The target is a bacterial PD(D/E)XK endonuclease domain-containing protein.

Target sequence: MEGFANEHIVVGLLMKKYQNVSLVDLPLLPYDIIIVFKENDKENIIRAQVKSAKDSIKFVGGTRGGVDREYKSGVKEYTQSTSTSDIVIGLRAIGKDSFEMYFVPTILIEKLNQKSISLNRIVKLKDNYPVLENCKDKKYILAKCTEYGIIS

Starting minibinder: QVLRDRIMANRANALRVVFAQQPAMVAHPTARRKLARLRRYRPQYPALRRRFEATLRQVDALVRRAQQ

All structures and binding outcomes here were computed, and none was checked by experiment.

The first variant, A14→H with A31→V, was dropped, with far worse predicted binding. These binder alanines, in helices 1 and 3, had lain at the edge of contact, A14 near target S22 and I34 and A31 near target L26. After the swaps, the binder could not be placed reliably. Crowding was a plausible cause, though neither position could be singled out.

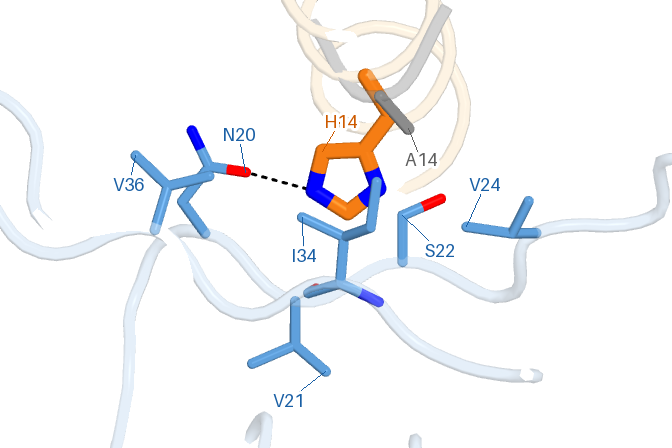
A14→H near target S22 and I34, with the old side chain gray, the new one orange and target residues blue. Each close-up shows one of several predicted models, with close polar atoms joined by dashes; some don't hold up in repeat predictions, and the text doesn't count them.

Carrying K34→R in helix 3, the binder was predicted to interact about as strongly as the current lead, still the starting design. Arginine kept the lysine's salt bridge to target D25 but gave up its packing against D25 and L26. Either positive side chain seemed to serve beside this acid.

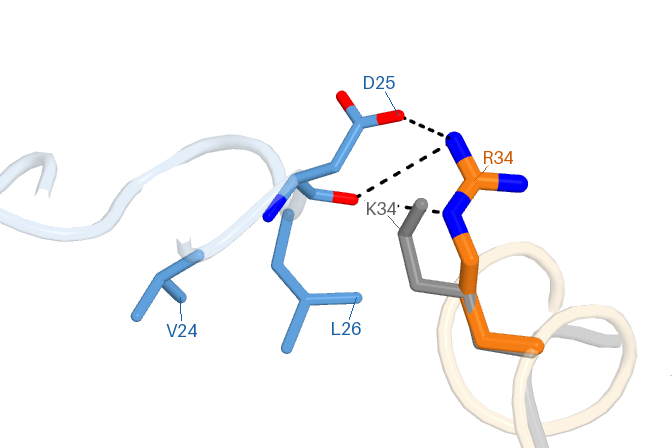
K34→R beside target D25 and L26.

Judged against the current lead, R16→Y in helix 1 diminished predicted binding. The arginine had formed a salt bridge with target E43, whereas the uncharged tyrosine found no lasting partner. The charge pair was probably worth keeping.

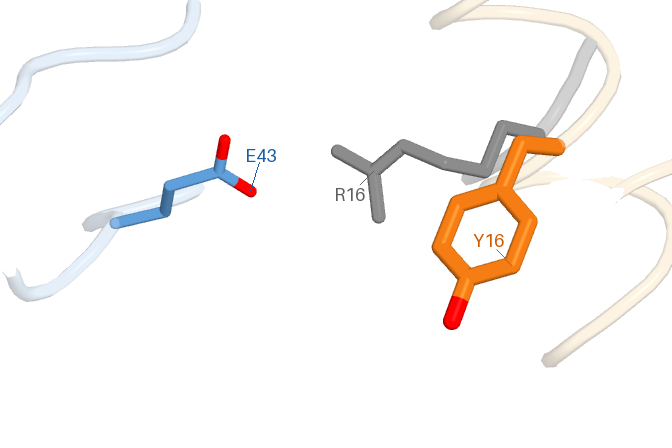
R16→Y near target E43.

The R51→D variant brought no real gain or loss in predicted binding. Binder R51, in helix 4, had only grazed target N20, and the aspartate made no persistent contact. Binder M25 picked up target L29 elsewhere. Tolerance of a charge reversal suggested that position 51 contributed little.

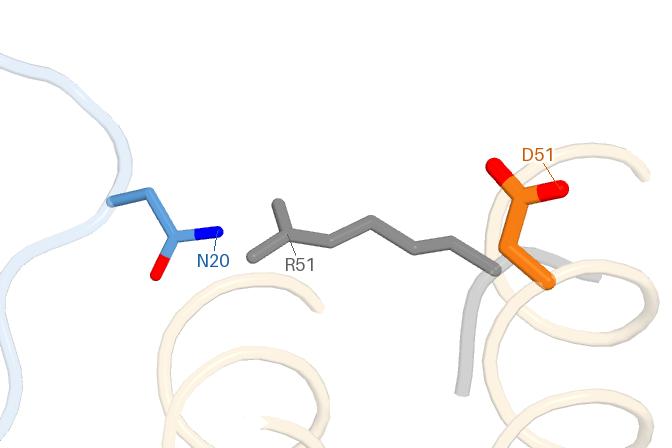
R51→D near target N20.

With V17→I in helix 1, the modelled interaction was stronger, and this variant became the current lead. Both residues rested against target I34 and I45, a hydrophobic patch on the strands. Isoleucine adds one carbon while keeping valine's branching near the backbone, so it probably filled the same space more snugly.

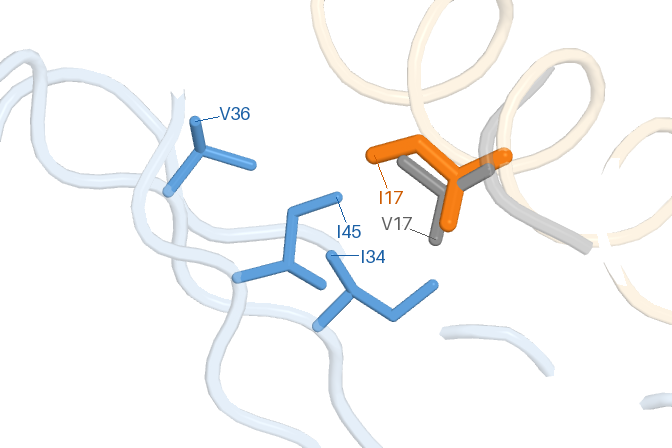
V17→I against target I34, V36 and I45.

Relative to the new lead, M25→L with A31→G weakened predicted binding. In binder helix 2, the methionine had lain against target L26, while leucine met L29 instead. Glycine at binder position 31 stayed marginally in touch with L26. The shifted packing or glycine's tendency to loosen helices could have been responsible.

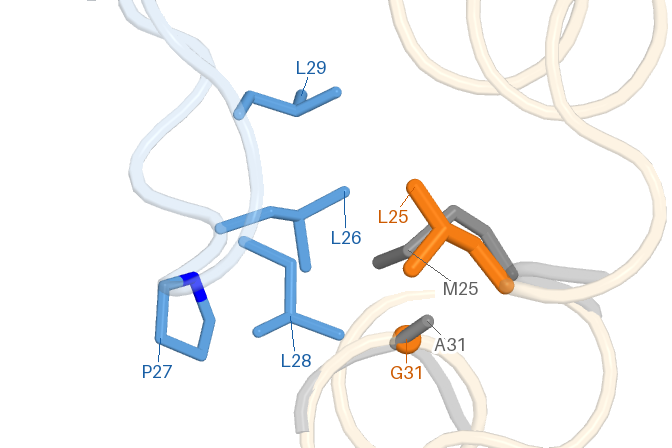
M25→L and A31→G by the target loop from L26 to L29.

The variant combining A31→M and K34→V in helix 3 was discarded, as its predicted binding was far worse. No trustworthy bound arrangement emerged. Valine could not reproduce the lysine's salt bridge to target D25, and methionine added bulk where alanine had skimmed target L26, but their effects could not be separated.

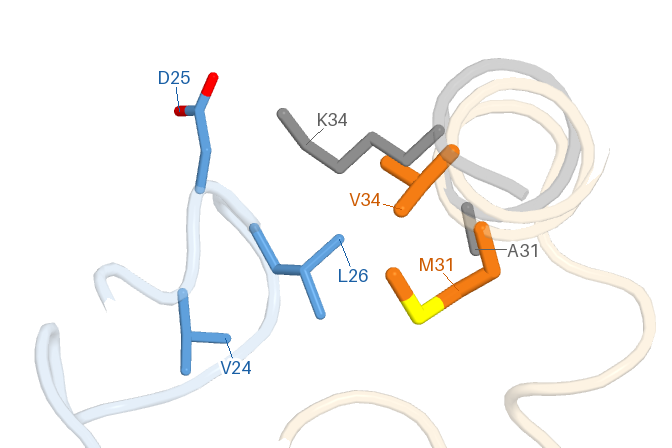
A31→M and K34→V near target V24, D25 and L26.

Carrying N10→L and H28→Y, the binder had a far weaker computed interaction than the current lead. In helix 1, N10 had hydrogen-bonded to the backbone of target Q19 and V21. Leucine, whose side chain cannot make such bonds, retained only the packing on N20. In the binder's loop, Y28 spread from the histidine's partner, target P27, onto L26 and L28, and binder M25 gained contacts nearby. Meanwhile, binder I7 and A14 lost their hold on target M15 and I34. The extra loop contacts apparently did not offset the losses along helix 1, although neither swap was tested alone.

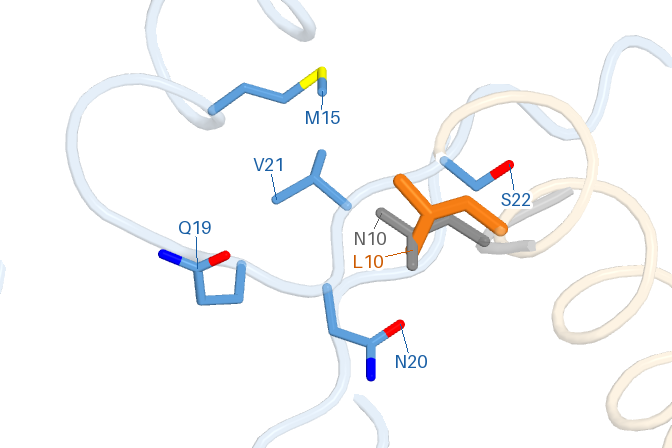
N10→L beside target Q19, N20 and V21.

Set against the current lead, K34→P reduced predicted binding. Proline still touched target D25 but lacked the salt bridge and the contact with L26. Binder T30 also left L26, and binder H28 slid from target P27 to L28. Both the missing charge and proline's disruption of helix 3 may have mattered.

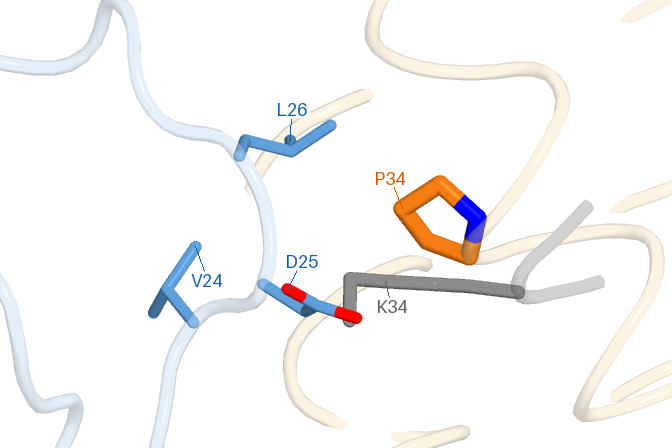
K34→P beside target D25 and L26.

The R16→A and H28→R variant was dropped for worse predicted binding. Alanine removed the salt bridge to target E43, and the new loop arginine leaned on target L28 instead of P27. Hydrogen bonds also shifted: binder N10 lost target V21 and gained S22, while binder N13 reached N20. The result agreed with R16→Y, though the loop swap may have contributed.

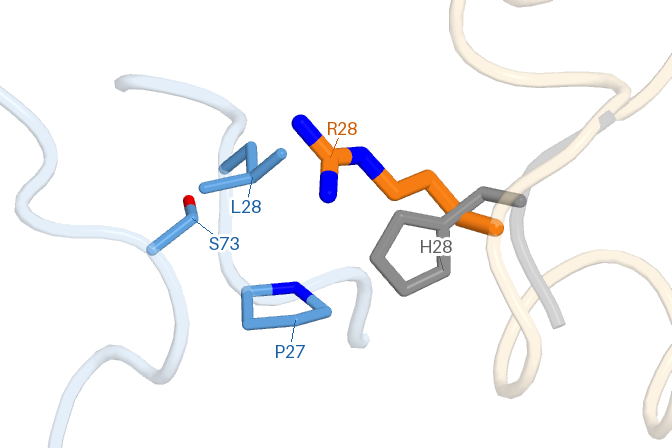
H28→R near target P27 and L28.

With I17→M, the binder's predicted interaction was far weaker than the current lead's. Methionine kept isoleucine's partners, target I34 and I45, and even reached V36, so the contacts alone did not explain the fall. Since valine and isoleucine both did better, this patch seemed to prefer a compact, branched side chain to a long, flexible one.

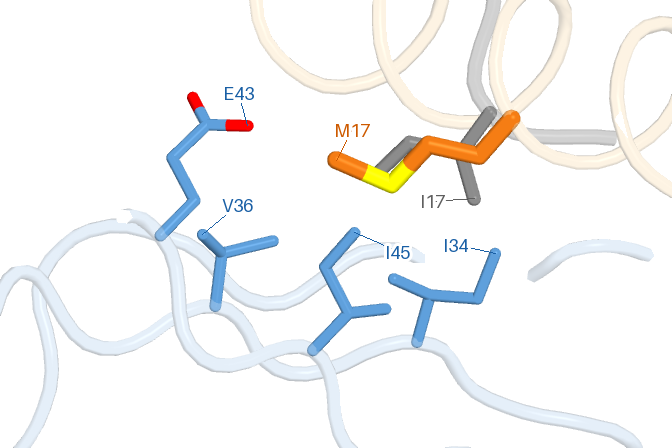
I17→M against target I34, V36 and I45.

Compared with the current lead, M25→Y plus A31→W gave diminished predicted binding. Tyrosine kept the methionine's contact with target L26, added L29 and hydrogen-bonded to the backbone of P27. Tryptophan, like alanine, only brushed L26. Binder Q22 and K34 gained hydrogen bonds to target Y31 and the D25 backbone, but binder T30 lost L26 and H28 moved from P27 to L28. This rearrangement left the cause unclear, though it showed that bulk at binder position 31 need not abolish the modelled complex.

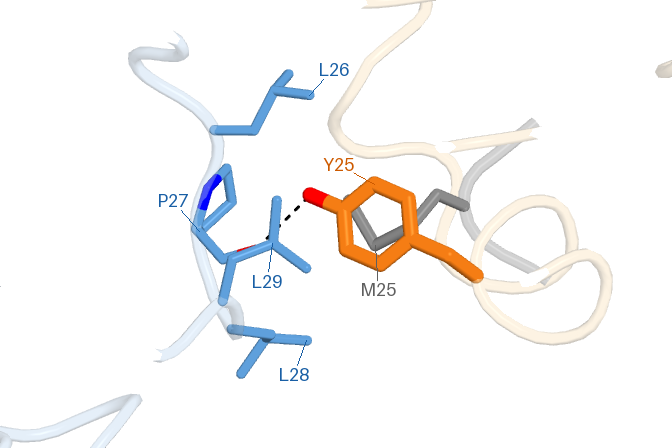
M25→Y against target L26, P27 and L29.

The variant with I7→V and Q21→V, both in helix 1, was set aside with worse predicted binding. The smaller V7 still lay against target M15. Binder Q21 had lightly touched target Y31, I45 and R47, and its replacement kept no regular contact. Thinner packing at position 7 or the loss of a long polar side chain at 21 could have accounted for the result.

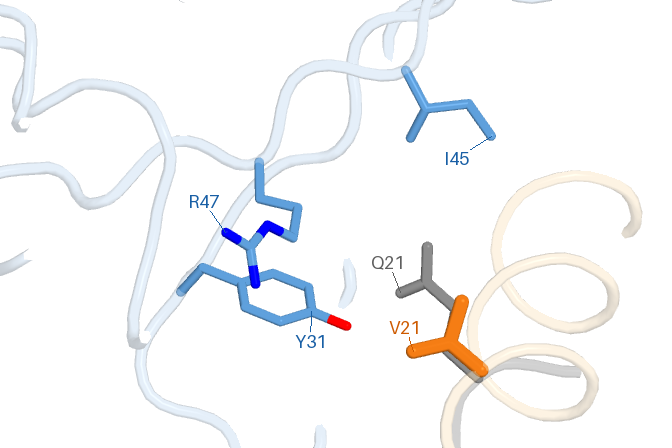
Q21→V near target Y31, I45 and R47.

Carrying V18→A in helix 1, the binder was predicted to interact far more weakly than the current lead. Valine had nestled against target L26 and L29, whereas alanine scarcely reached them or Y31. Binder T30 lost L26 too, and new contacts from binder Q21, Q22 and M25 did not compensate. Trimming the valine probably left a gap in an important hydrophobic cluster.

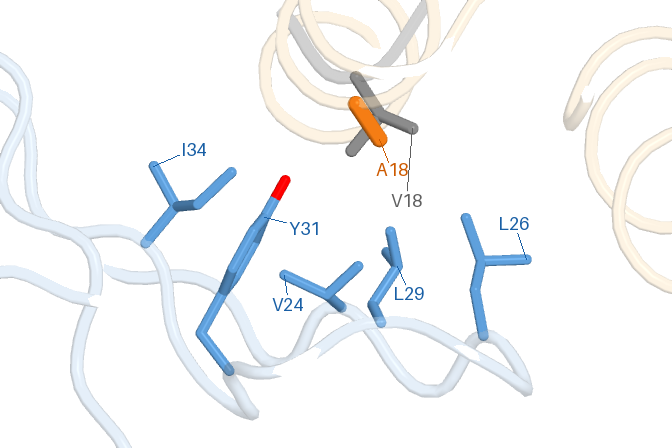
V18→A near target L26, L29 and Y31.

Judged against the current lead, L15→Y in helix 1 improved predicted binding and was carried forward. Leucine had hardly reached target L26. Tyrosine packed against both D25 and L26 and hydrogen-bonded to D25, its ring and hydroxyl seemingly well suited to an acid beside a hydrophobic residue. Binder T30 and K34 gave up L26, but K34 bonded to the D25 backbone, R6 bonded to the backbone of target M15, and binder M25 met L29.

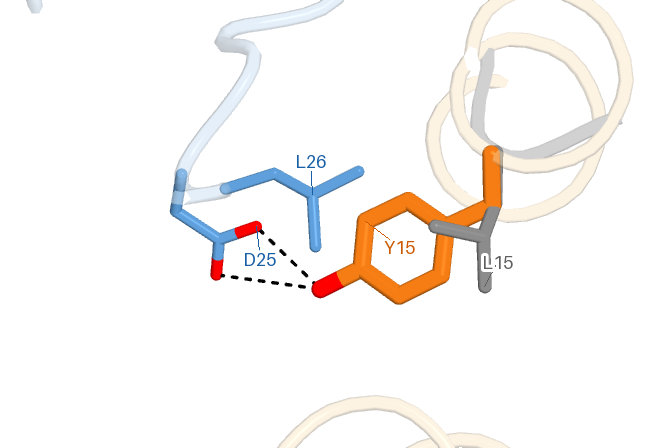
L15→Y beside target D25 and L26.

The H28→N variant showed no clear change in predicted binding and was not kept. In the current lead, this loop histidine touched target P27 and L28, while asparagine touched only P27. The L28 contact therefore appeared dispensable.

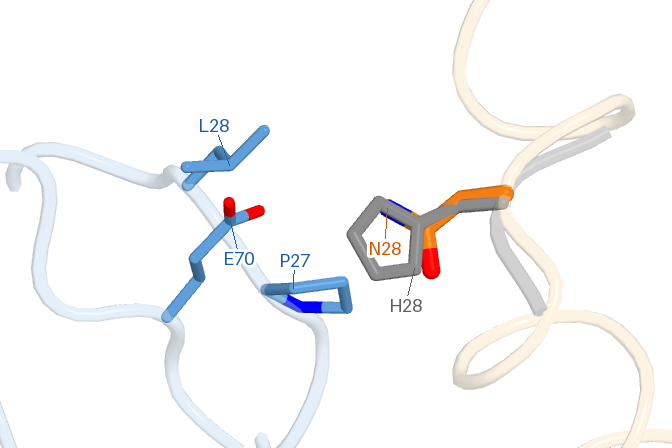
H28→N near target P27 and L28.

With A12→L and Y45→N together, the binder formed a stronger computed interaction and became the current lead. Neither binder position, 12 in helix 1 or 45 in a loop, held a steady target contact before or after. Elsewhere, binder R6 gained a hydrogen bond to target Q19. An indirect effect on the binder's shape was possible, but the contacts did not show which swap helped or how.

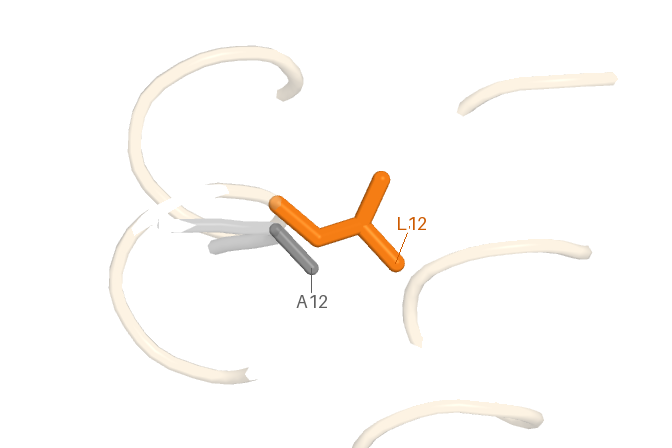
A12→L, with no target residue close enough to be drawn.

Relative to that lead, Q21→E in helix 1 left predicted binding about the same and was not adopted. The glutamine by then hydrogen-bonded to target R47, and glutamate turned this into a salt bridge. However, binder R6 lost its bond to the backbone of target M15, which may have cancelled any benefit.

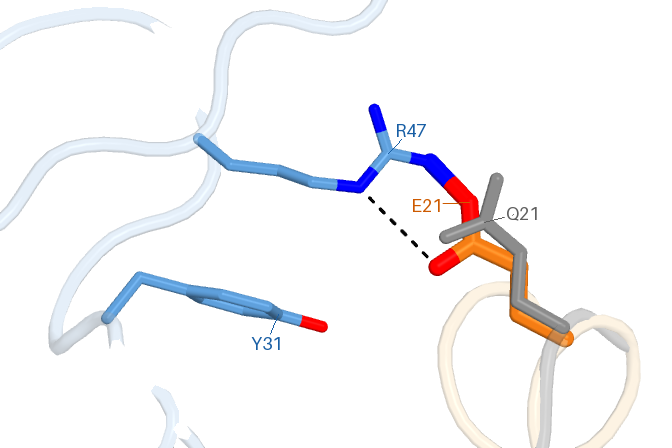
Q21→E near target Y31 and R47.

The best design overall carried A12→L, L15→Y, V17→I and Y45→N. Its interface was modelled with confidence, and its predicted binding was far better than that of the starting design.

Final sequence: QVLRDRIMANRLNAYRIVFAQQPAMVAHPTARRKLARLRRYRPQNPALRRRFEATLRQVDALVRRAQQ

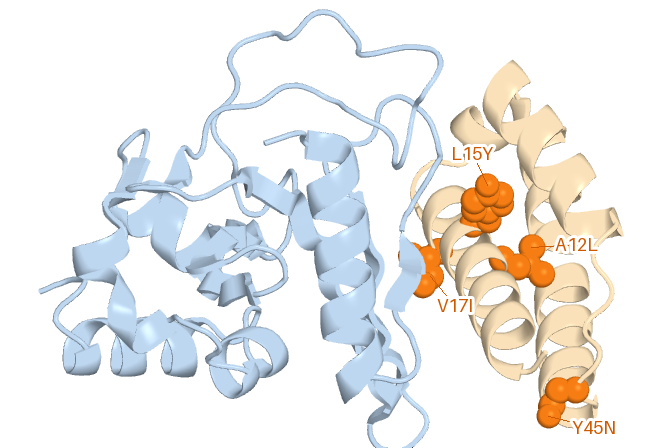
The final complex, with the target pale blue, the binder pale orange and side chains that differ from the start shown as orange spheres.

Taken together, the predictions favored a binder whose first helix laid well-fitted hydrophobic side chains on the target. Isoleucine did best at position 17, against target I34 and I45, and valine beat alanine at 18, against L26 and L29. Tyrosine at 15 supplied both packing and a hydrogen bond at target D25 and L26.

Around this core, the predictions favored arginine at binder position 16 for target E43, lysine or arginine at 34 near D25, and glutamine or glutamate at 21 for R47. The final model also paired binder R11 with D25, set R6, I7 and N10 along the target stretch from M15 to V21, placed A14 on I34, and rested M25, H28 and T30 on P27. Evidence for keeping I7, N10, A14, M25 and A31 came only from paired swaps, as did the support for L12 and N45.

The clearest things to avoid were methionine at binder position 17, alanine at 18, an uncharged residue such as tyrosine at 16, and proline at 34. Added contacts often accompanied worse predictions, so the fit of a side chain appeared to matter more than how many target residues it reached.